The target is a RelE/ParE family toxin from a type II toxin-antitoxin system of Verrucomicrobiota.

Target sequence: MNGWQFVVHQHALETIDHLRLSDRRQIRAALLRLIEDPWQIPDAEIRPPNDRIYLVKNVRSLRVIYWLDAFAREVYIVRVDCPK

Starting design: EEVIIRAHLLDARGPSTFIRQRIEGPDLELSVEDKLDIYLLLGRIIRDFKRESRRRRARRLEFRYRVNDLIVTATVTLLPDGRLAVELRVRRA

Structure prediction before any mutation:
């Protein structure tokens, strides 16, 4: 719980900075819930061939793509998807 | 008291990378919310640097931000290899 840290992809940070305020607040809240309970059940999984499994959390119409390194206690935030 | 946070970013032409924050200095008792807000501030810092460095033709700039009760002074340096070095000096107002 307190031993977990974020590792955030640069692209995700830039995407979040461009979100309108209401969406940015919702992403922030979702990220806080995620770091406080990293093992929460994701809304979906993405299983690309020959790659790691990615986890998905829906945040209104946005999606947070992430994965966990339990050994390092790190939550990797890969990207935030903004559907059109 | 100030806490120093350092981060290195890949240049804009290379593949983007994961950013880790390394917190150095005295314990400022930063909350999880504080750490996340500082993390999210990096996205704004990158945008501000790209705009101002092009406008001023500068490879090193300093910015100041207020994040709730925190004062964040960001020094951003464009390194010879194209990476950005970001140093944040964080204190409570």
């Amino acid at each position: 719980m307190n031993g977990w840290q974020f590792v955030v992809h640069q692209h995700a940070l830039e995407t979040i900075d461009h979100l309108r305020l209401s969406d940015r607040r919702q992403i922030r809240a979702a990220l806080l819930r995620l770091i406080e309970d990293p093992w929460q059940i994701p809304d979906a999984e993405i299983r690309p061939p020959n790659d790691r499994i990615y986890l998905v959390k829906n945040v209104r119409s946005l999606r947070v793509i992430y994965w966990l390194d339990a050994f390092a206690r790190e939550v990797y935030i890969v990207r935030v998807d903004c559907p059109k | 008291e100030e806490v120093i946070i350092r981060a290195h970013l890949l240049d804009a032409r290379g593949p983007s990378t994961f950013i880790r924050q390394r917190i150095e200095g005295p314990d400022l008792e930063l909350s999880v919310e504080d750490k996340l807000d500082i993390y999210l501030l990096l996205g704004r810092i990158i945008r501000d640097f790209k705009r101002e460095s092009r406008r001023r033709r500068a490879r090193r700039l300093e910015f100041r931000y207020r994040v709730n009760d925190l004062i964040v002074t960001a020094t951003v340096t464009l390194l010879p290899d194209g990476r950005l070095a970001v140093e944040l000096r964080v204190r409570r107002a």

In this 93-residue minibinder, the loop from Ser16 to Arg20 runs along the target's Phe6–His9 strand, with binder Phe18 and Arg20 reaching target Tyr76. The binder's first helix lays Leu36, Tyr39 and Leu40 against hydrophobic target residues, flanked by salt bridges. All structures and binding effects described here come from computation, not measurement.

## Design 1

Combining p.Leu10Asp, p.Val32Glu, p.Tyr39Trp and p.Leu40Ala greatly reduces predicted binding. No reliable complex emerges. Binder Tyr39 and Leu40 originally cover target Phe6, Val8, Leu13 and Ile16, so enlarging one while shrinking the other may spoil the fit.

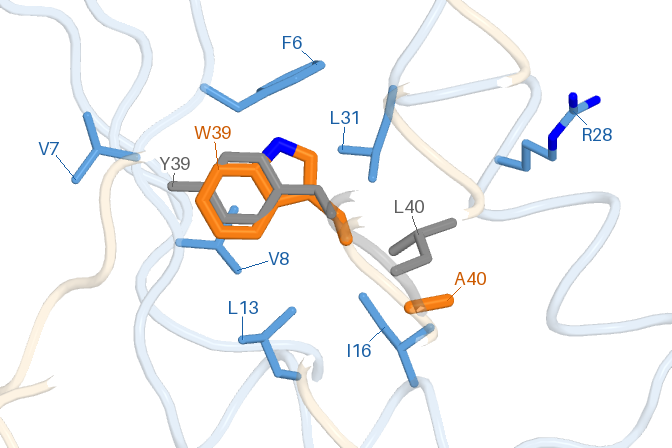
Binder p.Tyr39Trp and p.Leu40Ala near target Phe6, Leu13 and Ile16, with old side chains gray, new ones orange and target residues blue. These views use one predicted model apiece and draw its polar contacts as dashes; the text goes by what most predictions agree on, which may be fewer bonds.

## Design 2

With p.Ile19Thr, p.Gly43Lys, p.Arg44Tyr and p.Ile46Asn, the modelled interaction gets much weaker. The binder's placement becomes uncertain. Possibly lysine crowds target Leu13 and Asp17, which the glycine only grazes, while tyrosine cannot replace the salt bridge to Asp17.

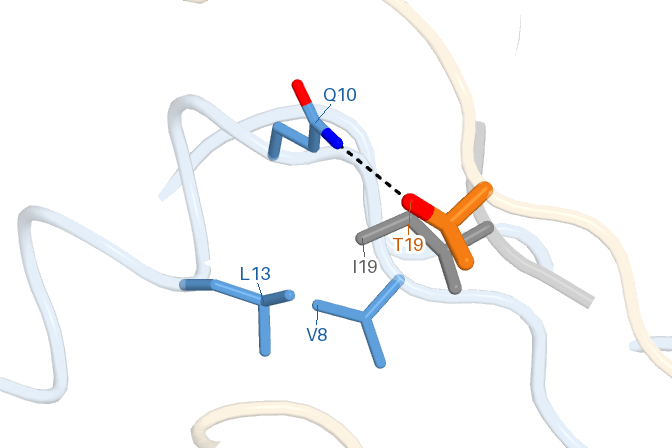
Binder p.Ile19Thr beside target Val8, Gln10 and Leu13.

## Design 3

Predicted binding is essentially unchanged by p.Ile19Trp, p.Glu33Tyr, p.Tyr39Phe and p.Arg47Tyr. Binder Phe39 keeps its hydrophobic contacts but lacks the hydroxyl that bonded to the target backbone, and salt bridges to target Arg28 and Asp17 disappear. Binder Trp19 may compensate by reaching target Leu13 and hydrogen-bonding to Gln10. The starting design remains the best design so far.

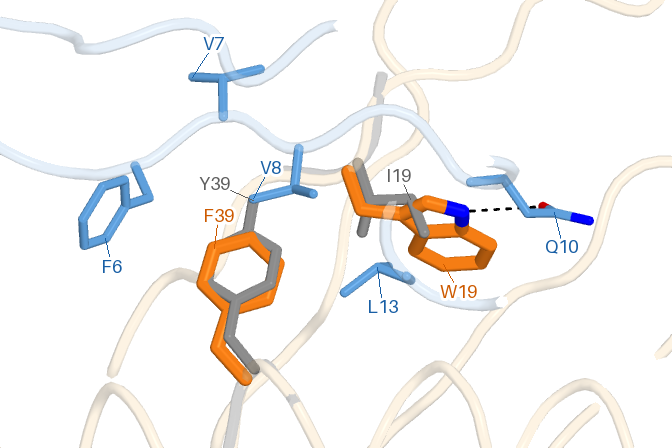
Binder p.Ile19Trp and p.Tyr39Phe near target Phe6, Val8, Gln10 and Leu13.

## Design 4

The mutations p.Ser16His, p.Leu36Tyr, p.Tyr39Ile and p.Arg44Lys make a far poorer predicted binder. Hydrogen bonds to target His9 and the strand backbone vanish, binder Ile39 misses target Leu13, and Lys44 finds no lasting partner. Binder Tyr36 adds contact with target Arg28, but its bulk may displace the helix.

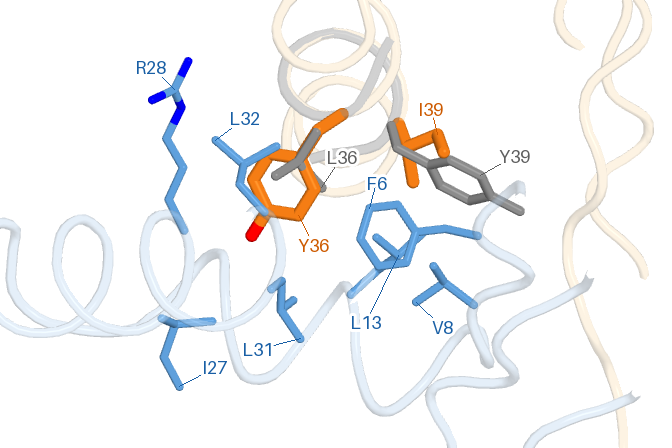
Binder p.Leu36Tyr and p.Tyr39Ile near target Phe6, Leu13, Leu31 and Leu32.

## Design 5

Together, p.Val32Ala, p.Leu36Gln, p.Asp37Gly and p.Leu42Asn are predicted to impair binding severely. No dependable pose is found. Polar side chains probably suit target Phe6, Leu13, Leu31 and Leu32 less than the two leucines do, and glycine cannot pair with target Arg28.

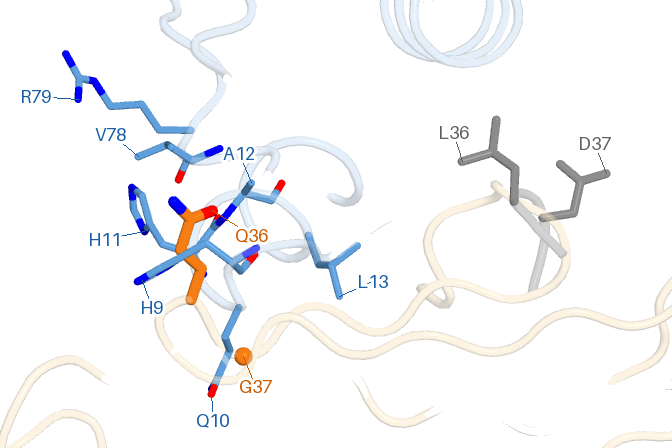
Binder p.Leu36Gln and p.Asp37Gly, overlaid on the earlier pose, with target His9, Gln10 and Leu13 drawn.

## Design 6

Predicted binding is reduced by p.Phe18Val, p.Arg20Gln, p.Leu42Phe and p.Arg44Ser. The binder's Phe18 ring spans two target strands, whereas valine reaches only Val7. Binder Gln20 lets go of target Glu74 and Tyr76. A hydrogen bond from binder Ser44 to target Asp17 apparently cannot offset these losses.

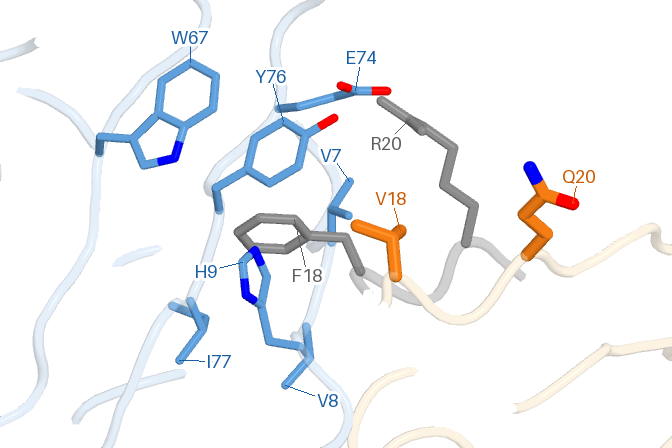
Binder p.Phe18Val and p.Arg20Gln near target Val7, Glu74 and Tyr76.

## Design 7

The set p.Leu9Phe, p.Arg20Asn, p.Leu40Phe and p.Gly43Ala is computed to be highly unfavorable. Binder Phe9, Phe40 and Ala43 all gain packing, but Asn20 disengages and Ile19 loses its backbone bond to target Val8. Added bulk may lever the loop away from the target strand.

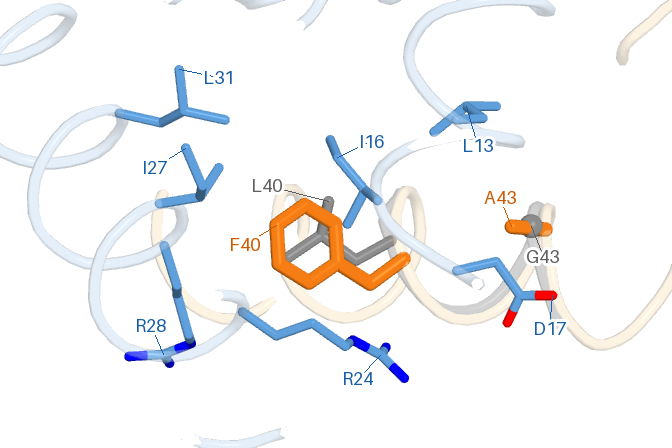
Binder p.Leu40Phe and p.Gly43Ala near target Leu13, Ile16, Asp17 and Leu31.

## Design 8

The modelled interaction weakens with p.Leu10Ile, p.Phe18Arg, p.Arg44Ala and p.Arg47Lys. Of the ring's former partners, binder Arg18 retains only target His9, suggesting that a charged chain suits this largely nonpolar patch poorly. Binder Lys47 still pairs with target Asp17 but loses His18, while Ala44 forfeits its salt bridge.

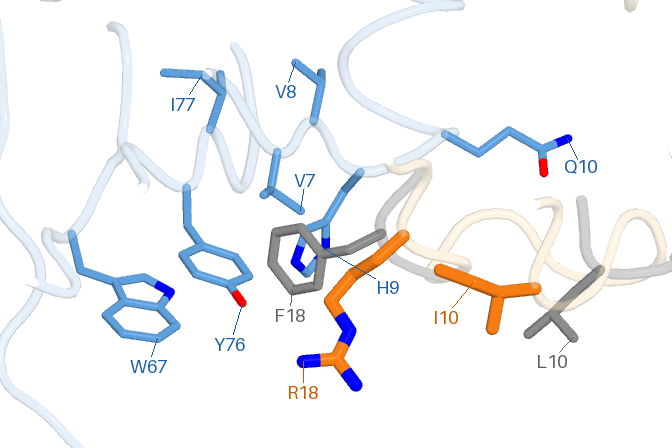
Binder p.Phe18Arg and p.Leu10Ile near target Val7, His9, Gln10 and Tyr76.

## Design 9

A poorer predicted binder results from p.Phe18Leu, p.Arg44Leu, p.Ile46Val and p.Arg47Met. Binder Leu18 covers target Val7, His9 and Tyr76 but misses Val8 and Val78. The helix also loses its salt bridges to target Asp17 and Glu14, so both thinner packing and lost charge pairing could contribute.

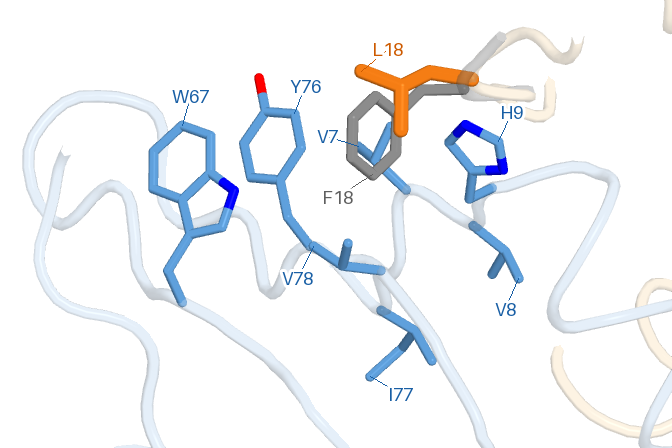
Binder p.Phe18Leu near target Val7, His9, Tyr76 and Val78.

## Design 10

Introducing p.Ile19Tyr, p.Arg20Gln, p.Asp37His and p.Leu42Ala sharply reduces predicted binding. Salt bridges to target Glu74 and Arg28 give way to hydrogen bonds, which probably hold less well, and binder Ala42 scarcely reaches target Leu13. Binder Tyr19 trades contact with target Gln10 for Leu13.

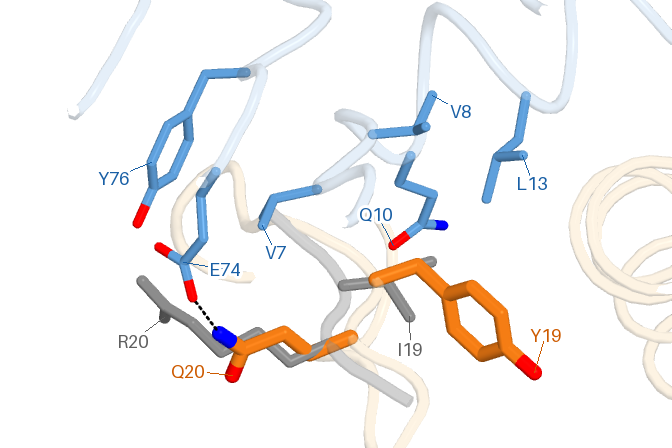
Binder p.Ile19Tyr and p.Arg20Gln near target Gln10, Leu13, Glu74 and Tyr76.

## Design 11

After p.Ser16His, p.Thr17Lys, p.Tyr39Leu and p.Arg44Gln, the modelled interaction is about as strong as before. Binder Lys17 gains a backbone hydrogen bond with target His9 as His16 withdraws. Binder Leu39 keeps only target Phe6 and Val8. Binder Gln44 loses the bridge to target Asp17, but may also relieve repulsion from target Arg24. None of these mutations is kept.

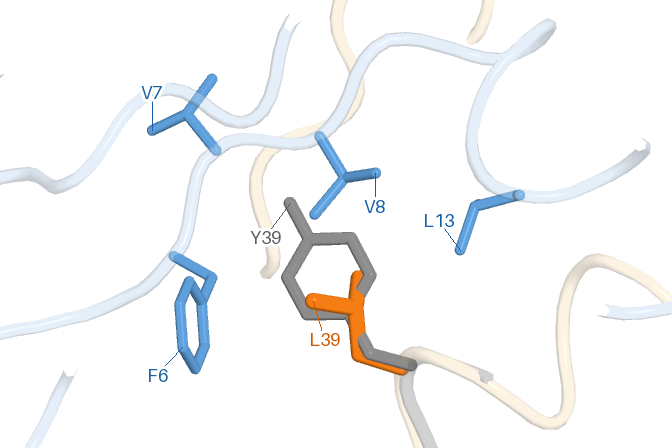
Binder p.Tyr39Leu beside target Phe6, Val8 and Leu13.

## Design 12

With p.Asp11Ala, p.Ile19Val, p.Val32Pro and p.Glu33Ala, predicted binding is improved. Binder Val19 preserves the backbone bond to target Val8 and now touches Leu13, while Ala11 gains a backbone hydrogen bond with target Gln10. The loop may sit more snugly, outweighing the salt bridge lost between binder Glu33 and target Arg28. All four mutations carry forward into the best design so far.

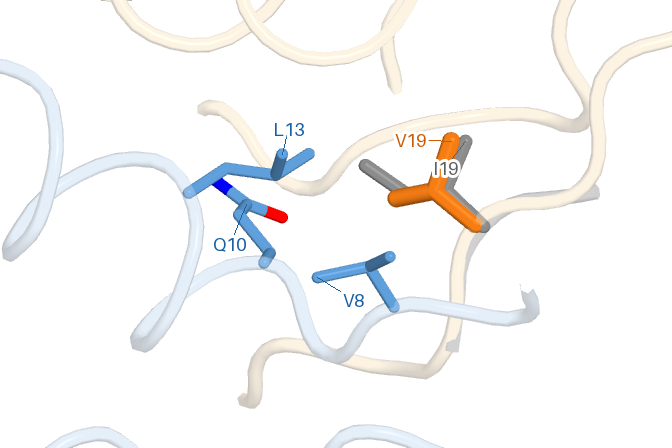
Binder p.Ile19Val beside target Val8, Gln10 and Leu13.

## Design 13

Adding p.Leu10Ser, p.Ser16Asp, p.Thr17Val and p.Phe18Trp makes the modelled interaction stronger. Binder Trp18 keeps all of phenylalanine's partners and adds target Ile77, plausibly because its larger ring covers more surface. Binder Ser10 replaces Ala11 in bonding to target Gln10, and Leu9 and Pro15 close around that glutamine. Binder Asp16 and Val17 preserve bonds to target His9 and Gln10. No single mutation can be credited, and all four join the best design so far.

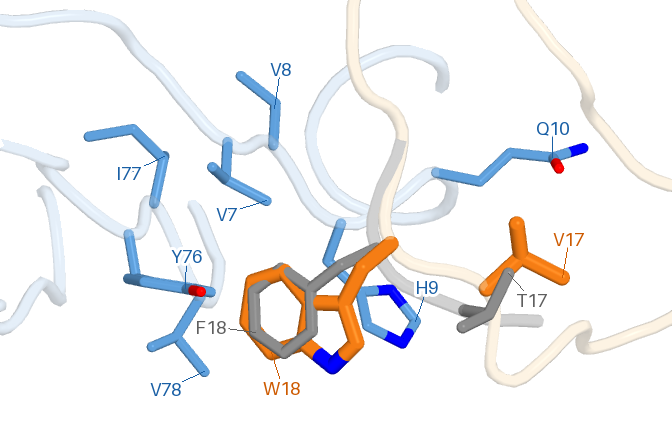
Binder p.Phe18Trp and p.Thr17Val near target His9, Gln10, Tyr76 and Ile77.

## Design 14

Against this updated design, p.Arg20Glu, p.Gly43Asn, p.Ile46Ala and p.Asn68Glu are computed to be strongly unfavorable. Binder Glu20 loses the bonds to target Tyr76 and Glu74, and probably repels the latter, although binder Arg22 takes over the salt bridge. Binder Ala46, Leu9 and Pro15 all release target Gln10.

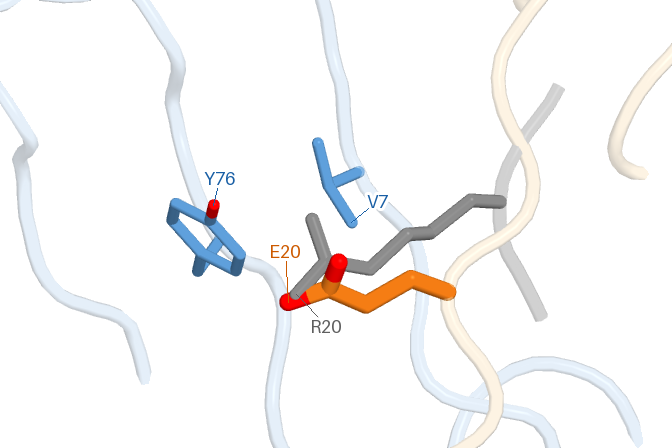
Binder p.Arg20Glu near target Val7 and Tyr76, with the old binder overlaid on the new pose.

## Design 15

The combination of p.Leu9Val, p.Arg20Lys, p.Pro32Asp and p.Leu36Lys is a much poorer predicted binder. Binder Lys20 reproduces arginine's contacts, so the cause may lie elsewhere. Binder Lys36 leaves target Arg28 and Leu31 for Gln5 and Ile35, bringing charge to a hydrophobic patch, while Val9 loosens from target Gln10.

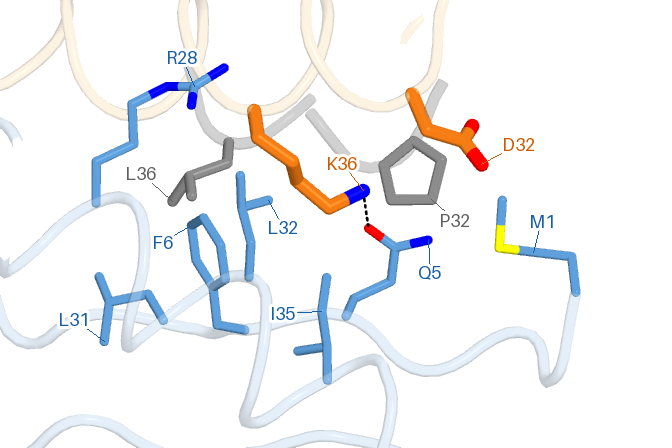
Binder p.Leu36Lys and p.Pro32Asp near target Gln5, Phe6, Leu31 and Leu32.

## Design 16

Predicted binding falls steeply with p.Asp16Leu, p.Leu36Lys, p.Arg47Lys and p.Lys50His. The complex cannot be modelled with confidence. Lysine again replaces a leucine nestled against target Phe6, Leu31 and Leu32, and the bonds to target His9 and Glu14 are probably compromised too.

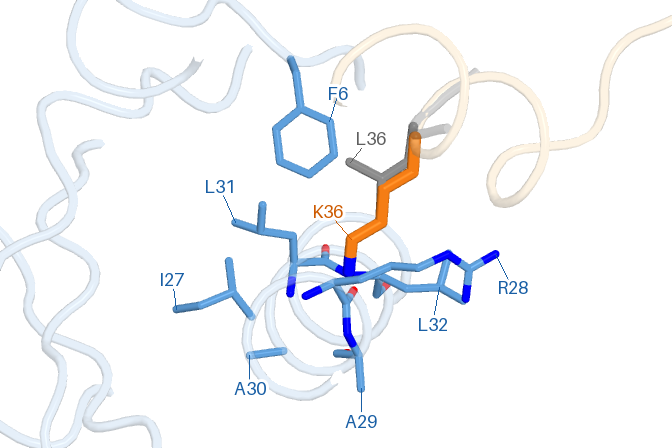
Binder p.Leu36Lys, overlaid on the earlier pose, near target Phe6, Arg28, Leu31 and Leu32.

## What the predictions favor

Design 13, which includes the mutations of design 12, is the best overall. It has a confidently modelled interface and is a far better predicted binder than the start.

Final design: EEVIIRAHLSAARGPDVWVRQRIEGPDLELSPADKLDIYLLLGRIIRDFKRESRRRRARRLEFRYRVNDLIVTATVTLLPDGRLAVELRVRRA

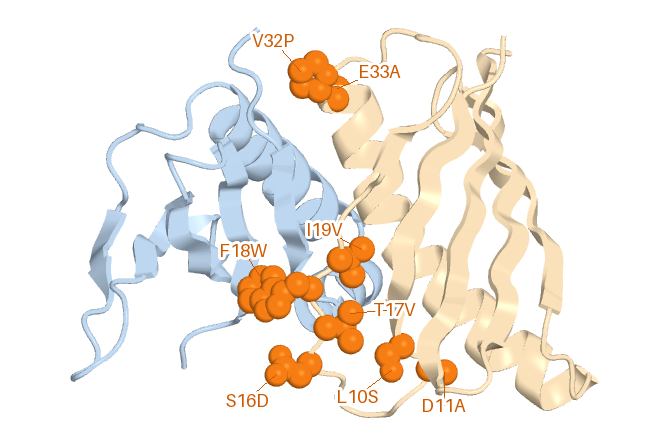
The final complex, with the target pale blue, the binder pale orange and side chains that differ from the start as orange spheres.

Because mutations come in groups, each preference is an inference. In the binder's loop, the predictions favor backbone pairing from positions 17 and 19 to target Gln10 and Val8, with close packing around Gln10. Binder position 18 suits a large aromatic spanning target Val7, His9 and Tyr76 through Val78. Position 19 suits valine, though tryptophan appears tolerable, and position 20 a long, positive side chain facing target Glu74.

On the binder's helix, the predictions favor leucines at 36, 40 and 42, isoleucine at 46 and glycine at 43. Tyr39 packs against target Phe6, Val8 and Leu13, but its hydroxyl seems optional. Binder Asp37 complements target Arg28, Arg44 and Arg47 pair with target Asp17, and Lys50 with target Glu14. Either arginine can be lost in some combinations, and the binder's Glu33 bridge appears dispensable.

The modelled results argue against polar or charged residues at binder position 36, nonaromatic ones at 18, neutral or acidic ones at 20, and extra bulk at 36, 40 or 43.